A binder for this site has to satisfy two kinds of chemistry at once. The target's helices offer greasy and aromatic side chains, among them Tyr34, Met35, Val38, Leu112 and Trp116, but Arg39 and Lys78 stand among them with positive charges. Beside the helices runs a loop, Ile84 to Pro89, that carries three more positive residues, Arg85, Arg87 and Lys88, around Trp86. Acidic residues, Asp32 and Glu98, lie close by. A side chain that buries grease well may leave a charge without a partner, and one that answers a charge may give up packing.

The target is a DUF1311 domain-containing protein from Pseudomonas fluorescens, and the binder is a nanobody, a single antibody domain that makes contact mainly through three loops, CDR1, CDR2 and CDR3. Residues are numbered sequentially along each chain shown.

Target sequence: MHGRLYLSALLLAGPALASEPSRYSYDEAPTDGYMYAVRYQQAKLACESLPDDLEADYAKAMRLTKEASPKFERTYAKGLTANIRWRKPATSEDQQQECEQSQHALRVTVNLARQWFPGGW

Starting binder sequence: QVQLVESGGGLVQPGGSLRLSCVDSRSIVGSSELNWYRQAPGKERELVAALTPSGSTFYADSVKGRFTISRDNAKNTVYLQMRDLKPEDTAVYYCNLLDYDGARWSPWGQGTQVTVSS

Predicted structure:
Amino acid sequence: MHGRLYLSALLLAGPALASEPSRYSYDEAPTDGYMYAVRYQQAKLACESLPDDLEADYAKAMRLTKEASPKFERTYAKGLTANIRWRKPATSEDQQQECEQSQHALRVTVNLARQWFPGGW
Amino acid sequence: QVQLVESGGGLVQPGGSLRLSCVDSRSIVGSSELNWYRQAPGKERELVAALTPSGSTFYADSVKGRFTISRDNAKNTVYLQMRDLKPEDTAVYYCNLLDYDGARWSPWGQGTQVTVSS
Repeated sequence: MHGRLYLSALLLAGPALASEPSRYSYDEAPTDGYMYAVRYQQAKLACESLPDDLEADYAKAMRLTKEASPKFERTYAKGLTANIRWRKPATSEDQQQECEQSQHALRVTVNLARQWFPGGW
Repeated sequence: QVQLVESGGGLVQPGGSLRLSCVDSRSIVGSSELNWYRQAPGKERELVAALTPSGSTFYADSVKGRFTISRDNAKNTVYLQMRDLKPEDTAVYYCNLLDYDGARWSPWGQGTQVTVSS
């Protein structure tokens, strides 16, 4: 893949992993966290509880992104104050489907964070 | 029940432009967070652009400066204007929404194919 400066950096950095590969990590990570906070809040409302591994992975994705961007951190905090309200679906089956879609939205973000910060996983 | 229909995809040369549309059968587009995702073959679906009810926008870094999300509440339509298209933009594009009143996601539609090839 890499035909460029990062090949030189690999030679300089020894066995592998610069903490943040220069080509792909920070330039692709988001700098606005508002929606990612809304995603988290909505999932907590729809699911009542999240699987422990998904919650941990999402928290890690958010921590890495906040560390990379003070703007992301500030806007994430603002997103936690978004005025969203849960209205229970008519059936438990509909609530379960809503929860599954909510978890999917978090997993999409986690998978992207592995691309934004390949050294952090 | 929300039904979102994507359209406007097609084959375009690198450097070209397309405008994608997403029509909402309900009239609540203005009260919802509006999203465009894309999924290339063999890749995960990724968030490309979003527009909050307050008018704030998000763009993936790979599309910043080239893509613009907007809405027309009178037509219950969300747009993704894509300019300076590149081969890596090739994907099926999907819209969905999160309604802040009720905290509900729309179901995924069929999407619209965008192919950028010389």

The structures are models, and each effect was judged by comparing the interface scores that a structure prediction model gave them; nothing here was measured.

In the starting model, CDR3 did most of the work. The binder's Trp105 packed against the target's Arg39, Gln101 and Ala105, Arg104 reached the loop at Arg87 and Pro89, and Asp101 formed a salt bridge with Arg87. From CDR1, Glu33 paired with Arg39, while Phe58 in CDR2 packed on Met35 and Tyr36.

Trial 1 placed aspartate in place of Ser54, in CDR2. The variant ranked higher and became the running best. Ser54 had made no steady contact with the target; Asp54 packed on Tyr34 and Lys78 and formed a salt bridge with Lys78. The new negative charge probably suited that lysine, although it also lay near the target's Asp32, a like charge. The whole pose shifted too, bringing new packing from the binder's Tyr37, Leu47 and Pro53, so the gain may not belong to the salt bridge alone.

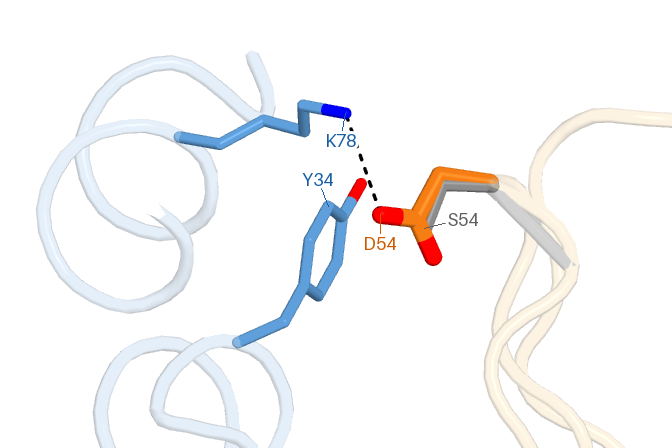
Aspartate in place of Ser54, with the old side chain gray, the new one orange and the target's Tyr34 and Lys78 blue; the old binder is laid onto the new pose. These views use one predicted model apiece and draw its polar contacts as dashes; only those that persist from model to model count as bonds in the text.

Trial 2 tested leucine in place of Asp101, in CDR3. It underperformed in silico, and the running best stayed as it was. In the shifted pose Asp101 had formed a salt bridge with the target's Arg85, whereas Leu101 made no steady contact. A backbone hydrogen bond from Ser106 to Gln101 was lost as well. Leucine has no charge to offer an arginine, which is a likely reason for the drop in this setting.

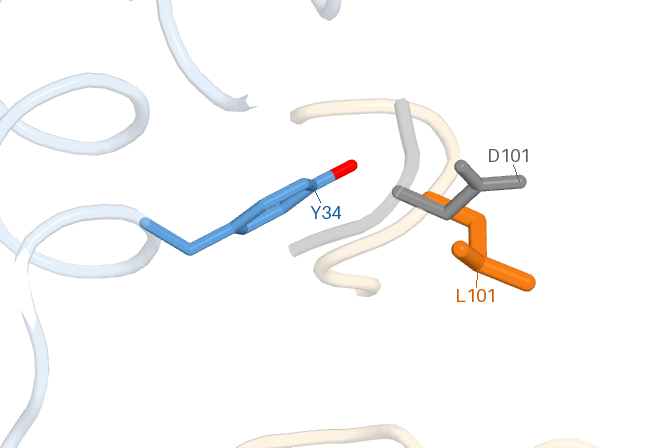
Leucine in place of Asp101, shown with the target's Tyr34; the old binder is laid onto the new pose.

Trial 3 put arginine in place of Leu98, at the start of CDR3's contacts. This was predicted to destabilize the complex severely, and the substitution was dropped. Leu98 had packed on the target's Gln42. With Arg98 the model no longer settled on a trustworthy arrangement, so no new contacts can be read. Charge and bulk where a compact greasy side chain had been may be the cause.

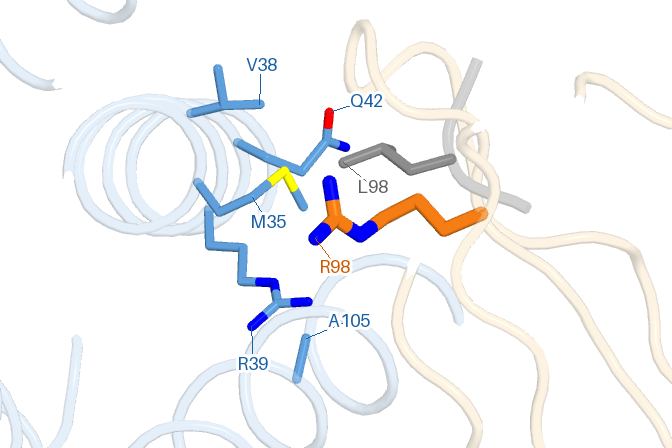
Arginine in place of Leu98, near the target's Met35, Val38, Arg39, Gln42 and Ala105.

In trial 4, leucine took the place of Ala103, in CDR3. The change was predicted to strengthen binding, and it was carried forward. Ala103 had packed on Trp86 and made a backbone hydrogen bond to Gln42. Leu103 kept both, added packing on Gln42 and Ile84, and paired backbone to backbone with Arg85. The larger greasy side chain probably covered more of the target's surface here.

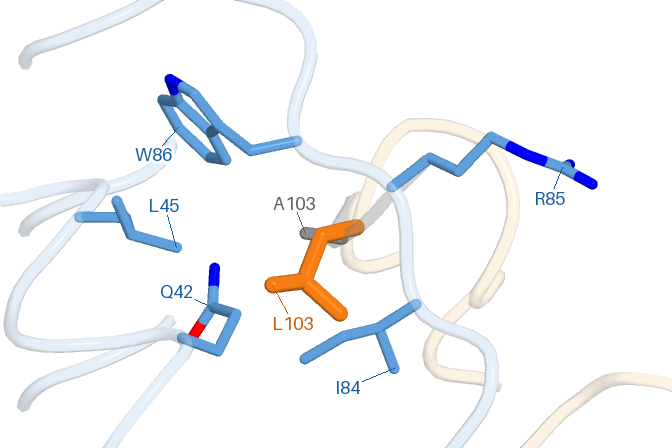
Leucine in place of Ala103, beside the target's Gln42, Leu45, Ile84, Arg85 and Trp86.

Trial 5 combined three substitutions: isoleucine in place of Leu51 and glutamate in place of Phe58, both in CDR2, and leucine in place of Asp101 in CDR3. Together they outperformed the running best in silico and replaced it. Ile51 came only marginally near Met35. Phe58 had packed on Ala29, Pro30, Asp32, Met35 and Leu112; Glu58 kept the packing on Met35 and Leu112, and added a hydrogen bond to Thr31 and a salt bridge with Arg39. Leu101 gave up salt bridges with Arg85 and Arg87 but paired with Arg85 through its backbone. Some contacts elsewhere were lost, including a hydrogen bond from the binder's Asn35 to Arg39. Glutamate's charge plausibly suited Arg39, but the three changes were not separated, so none can claim the gain.

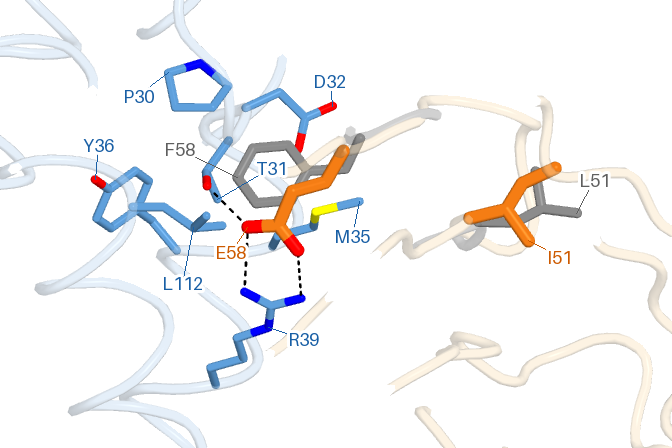
Glutamate in place of Phe58 and isoleucine in place of Leu51, with the target's Pro30, Thr31, Asp32, Met35, Tyr36, Arg39 and Leu112.

Trial 6 also made three substitutions at once: glutamate in place of Asp54, tyrosine in place of Leu103 and histidine in place of Arg104. The combination ranked far lower and was not kept. Before it, Asp54 had held Lys78, Leu103 had packed on Gln42, and Arg104 had made a side-chain hydrogen bond to the backbone of Arg87 while packing on Pro89 and Glu98. The variant's predicted placement was too uncertain to show what replaced these contacts, and the trial cannot say which change did the harm.

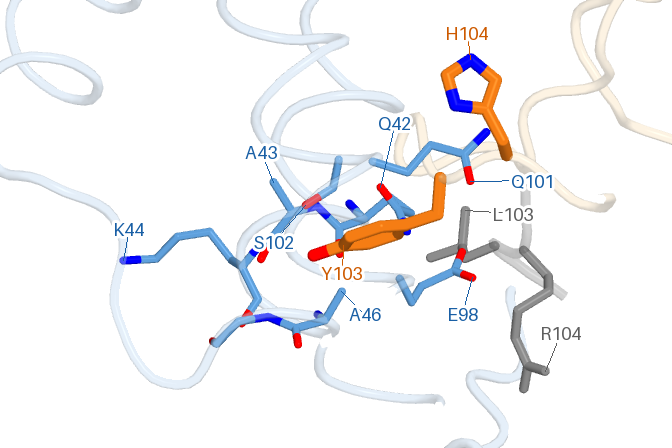
Tyrosine in place of Leu103 and histidine in place of Arg104, near the target's Gln42, Ala43, Lys44, Ala46, Cys47, Glu98, Gln101 and Ser102; the variant is laid onto the earlier design's pose.

Trial 7 returned to Arg104 alone, with lysine in its place. It ranked level with the running best, which was left unchanged. Lys104 kept the hydrogen bond to the backbone of Arg87 and the packing on Pro89, and exchanged contact with Glu98 for contact with Trp86. Both side chains are long and positively charged, which may be why the swap cost so little.

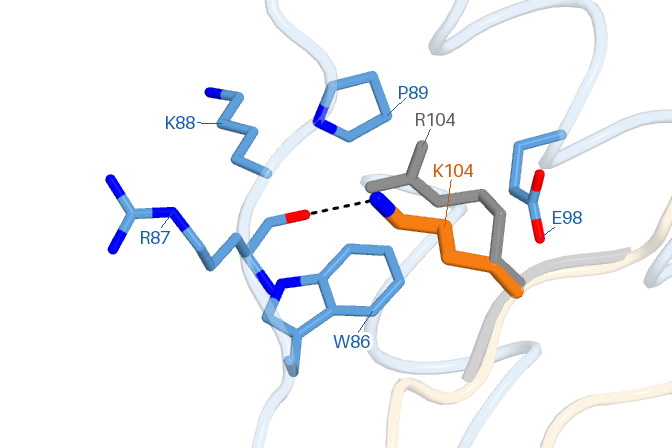
Lysine in place of Arg104, with the target's Trp86, Arg87, Lys88, Pro89 and Glu98.

Trial 8 introduced glutamate in place of Ser106, near the end of CDR3. Binding was predicted to weaken greatly, so Ser106 remained. That serine had met the target through its backbone, in a hydrogen bond to Gln101. The model gave no dependable position for Glu106. A larger, charged side chain may simply not have been accommodated there.

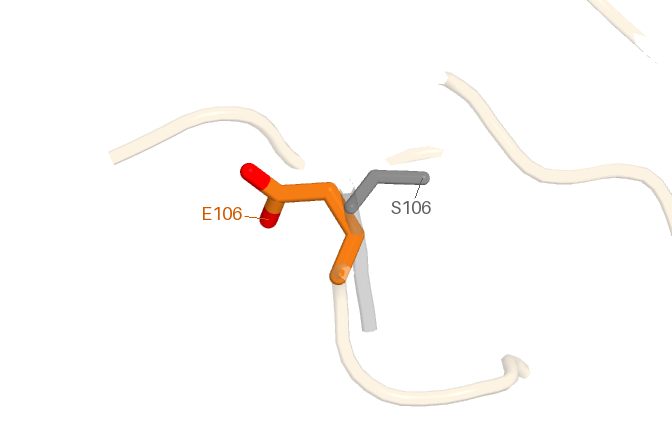
Glutamate in place of Ser106, with the variant laid onto the earlier design's pose; no target residue lies close enough to be drawn.

Trial 9 brought together leucine in place of Thr57, histidine in place of Leu98 and histidine in place of Leu103. The set was predicted to destabilize the complex by a wide margin, and it was set aside. Leu98 and Leu103 had both packed on Gln42, while Thr57 had only grazed Pro30 and Met35. No reliable contacts could be read for the variant. Trading two greasy side chains for more polar ones may have hurt, but the blame cannot be divided among the three.

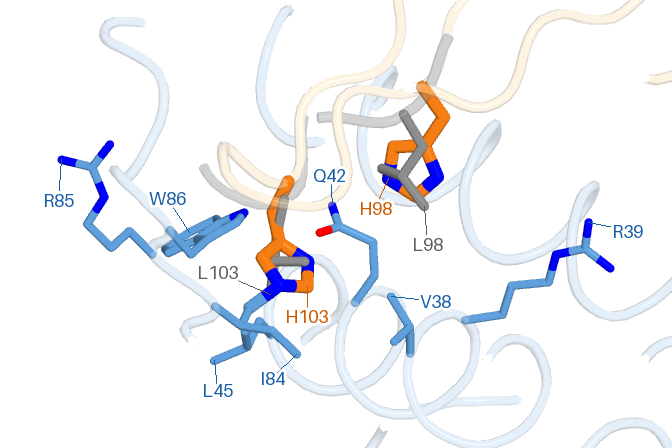
Histidine in place of Leu103 and of Leu98, around the target's Val38, Arg39, Gln42, Leu45, Ile84, Arg85 and Trp86.

In trial 10, threonine stood in place of Ser56, in CDR2. The prediction was essentially unmoved, and the running best kept its serine. Ser56 had made a hydrogen bond to Asp32; Thr56 packed on that residue instead. Packing of Pro53 on Tyr34 and of Asp54 on Lys78 also disappeared. The contacts do not explain why these losses went unpunished.

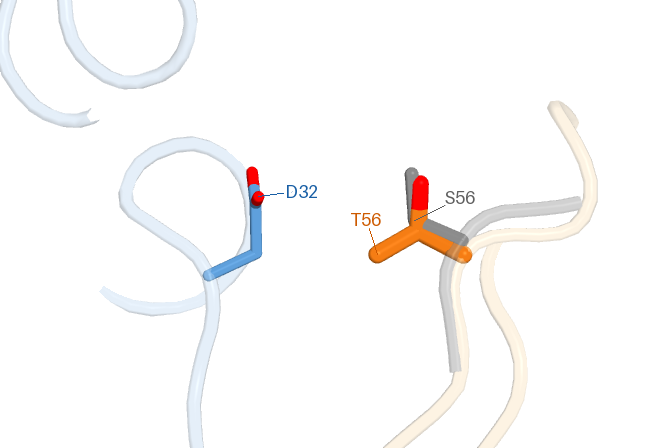
Threonine in place of Ser56, beside the target's Asp32.

Trial 11 tried serine in place of Gly30, in CDR1. It neither gained nor lost appreciably in rank, and Gly30 stayed. Neither residue made a steady contact with the target, so a small change here probably had little to act on.

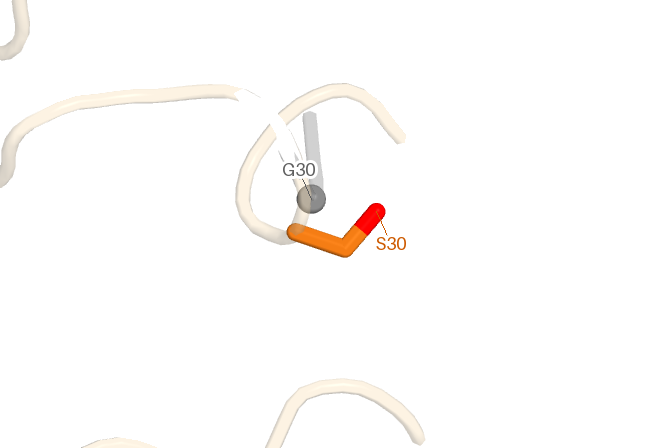
Serine in place of Gly30; no target residue lies close enough to be drawn.

Trial 12 set phenylalanine in place of Tyr100, in CDR3. The variant ranked far lower and was not adopted. Tyr100 had packed on Tyr34 and Val38, and Phe100 had no confidently predicted placement. The two side chains differ only by a hydroxyl group, so that group may matter, yet no hydrogen bond from it had been seen. The contacts leave the size of the loss unexplained.

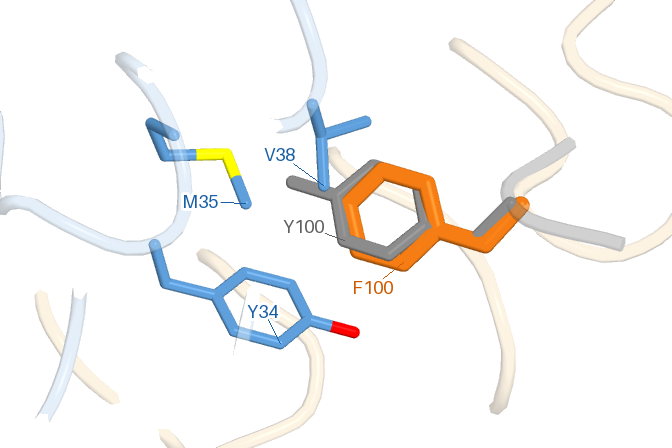
Phenylalanine in place of Tyr100, with the target's Tyr34, Met35 and Val38.

Trial 13 replaced the newer residue in CDR2, with tyrosine in place of Glu58. This strongly underperformed in silico, and Glu58 was retained. Glu58 had joined a hydrogen bond to Thr31 and a salt bridge with Arg39 to packing on Thr31, Met35 and Leu112. Tyr58 only packed, on Pro30 and Met35, and nearby contacts from Thr52, Pro53 and Ser56 were lost. Tyrosine carries no negative charge for Arg39, a probable part of the cost.

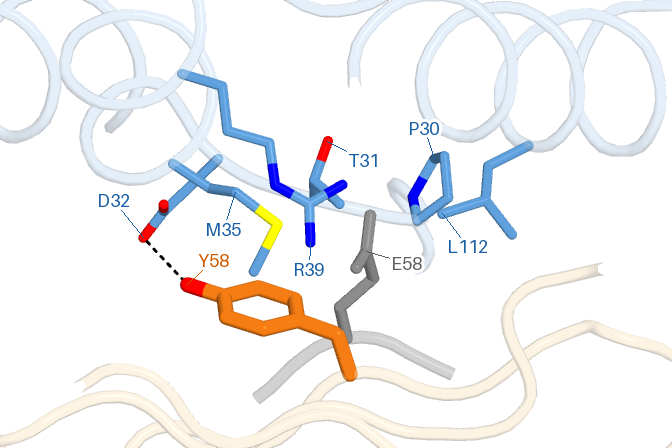
Tyrosine in place of Glu58, near the target's Pro30, Thr31, Asp32, Met35, Arg39 and Leu112.

Trial 14 exchanged one greasy side chain for another, phenylalanine in place of Leu98. Here too the complex was predicted to be heavily destabilized, and the running best stood. Leu98's packing on Gln42 could not be compared with a new contact, because the pose of Phe98 was not trustworthy. Since phenylalanine is also greasy, the position seems to ask for more than that; the larger, flat ring may not fit.

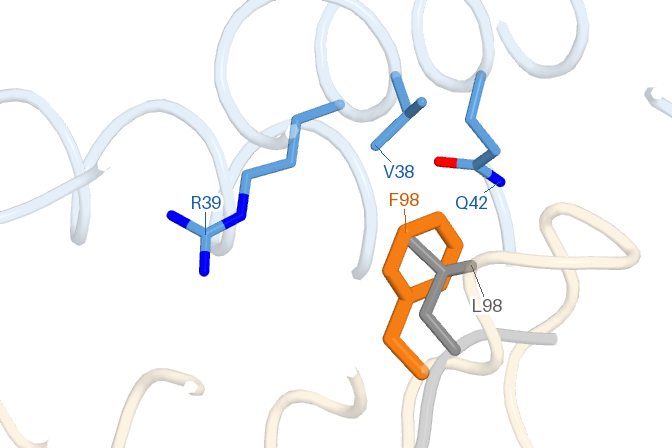
Phenylalanine in place of Leu98, with the target's Val38, Arg39 and Gln42.

Trial 15 kept the charge but shortened the side chain, with aspartate in place of Glu58. It ranked far lower, and the glutamate was kept. Asp58 held the hydrogen bond to Thr31 and packed on Pro30, Thr31 and Met35, but lost the salt bridge with Arg39 and the packing on Leu112. New hydrogen bonds from Asn35 to Arg39 and from the backbone of Asp61 to Gln115 did not make up the difference. The shorter side chain probably reached too little of the site.

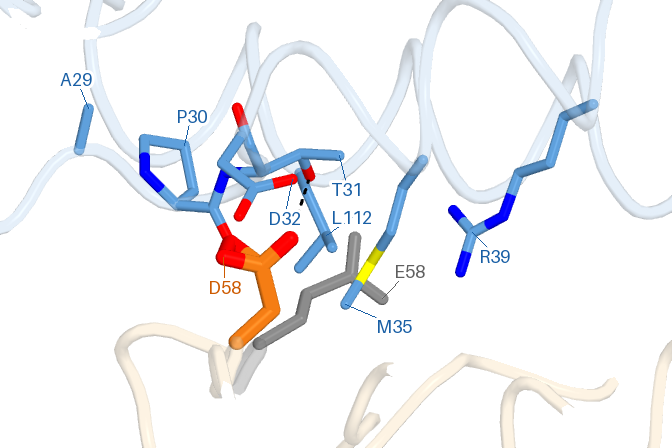
Aspartate in place of Glu58, with the target's Ala29, Pro30, Thr31, Asp32, Met35, Arg39 and Leu112.

Trial 16 put glycine in place of Pro53, in CDR2. Predicted binding weakened sharply, and the proline stayed. Pro53 had packed on Tyr34. Glycine has no side chain with which to do so, and the variant's pose was too uncertain to show any substitute. The lost packing is a plausible cause, perhaps along with a more flexible loop.

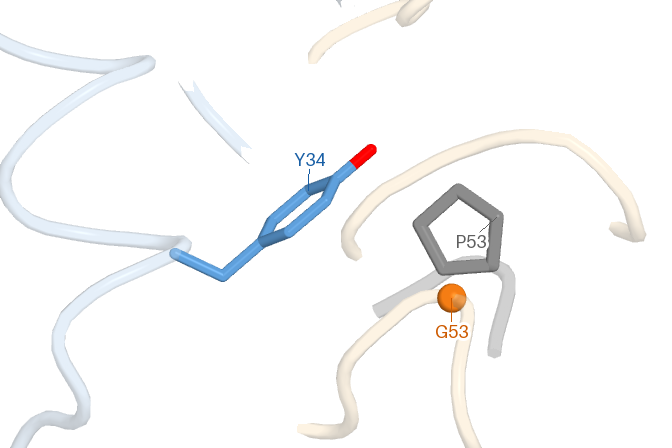
Glycine in place of Pro53, beside the target's Tyr34.

Trial 17 set leucine in place of Tyr59, at the far side of CDR2. The variant ranked lower, and the running best was unchanged. Tyr59 had only skimmed Pro30 and Leu112. Leu59 made a backbone hydrogen bond to Trp116, and further contacts appeared from Ala50, Ser56 and Asp61. On contacts alone this should have looked favorable, so they do not explain the result.

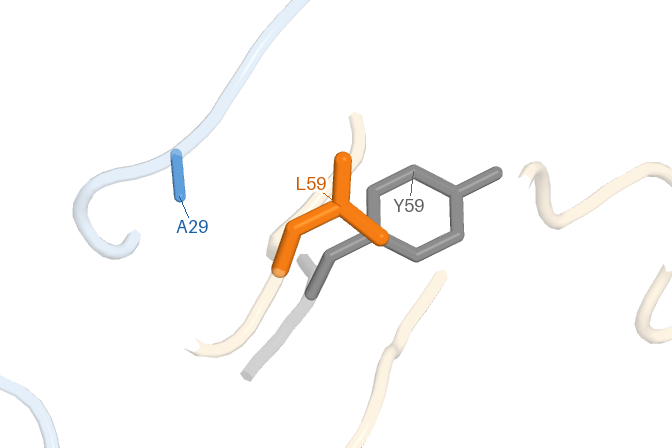
Leucine in place of Tyr59, with the target's Ala29.

The best design overall was therefore the one produced by trial 5. It carried five substitutions relative to the start: isoleucine at 51, aspartate at 54, glutamate at 58, leucine at 101 and leucine at 103. It ranked far higher than the starting binder, and its interface was predicted with confidence.

Final binder sequence: QVQLVESGGGLVQPGGSLRLSCVDSRSIVGSSELNWYRQAPGKERELVAAITPDGSTEYADSVKGRFTISRDNAKNTVYLQMRDLKPEDTAVYYCNLLDYLGLRWSPWGQGTQVTVSS

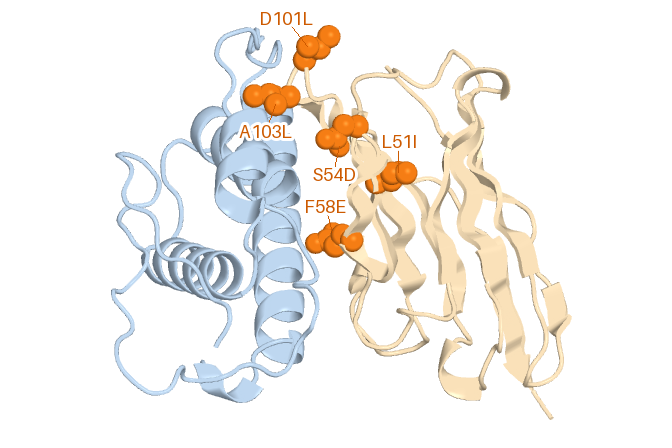
The whole final complex, with the target pale blue, the binder pale orange and the side chains that differ from the start as orange spheres.

What this target wants, as far as the predictions go, is a binder that answers its positive charges at chosen points and packs closely between them. In CDR2, they favor aspartate at 54, facing Lys78, over serine. They favor glutamate at 58, near Thr31 and Arg39: both tyrosine and the shorter aspartate fell far behind it, though its arrival in place of phenylalanine was tested only alongside two other changes. Proline at 53, against Tyr34, is better kept than opened to glycine, and tyrosine at 59 is better kept than changed to leucine, for reasons that remain unclear.

In CDR3, leucine at 98 is the safest choice beside Gln42, since arginine and phenylalanine each cost a great deal. Leucine at 103 is favored over alanine; tyrosine and histidine there appeared only in failed combinations, so they remain doubtful rather than excluded. Tyrosine at 100 should keep its hydroxyl, and position 104 wants a long, positive side chain, arginine or lysine. Serine at 106 should not give way to glutamate. Position 101 depends on its setting: leucine there lost when tried alone but belonged to the successful trio. Serine or threonine at 56, and glycine or serine at 30, made little difference.

The main things to avoid are bulk or charge at 98, charge at 106, and the assumption that more contacts mean a better predicted binder.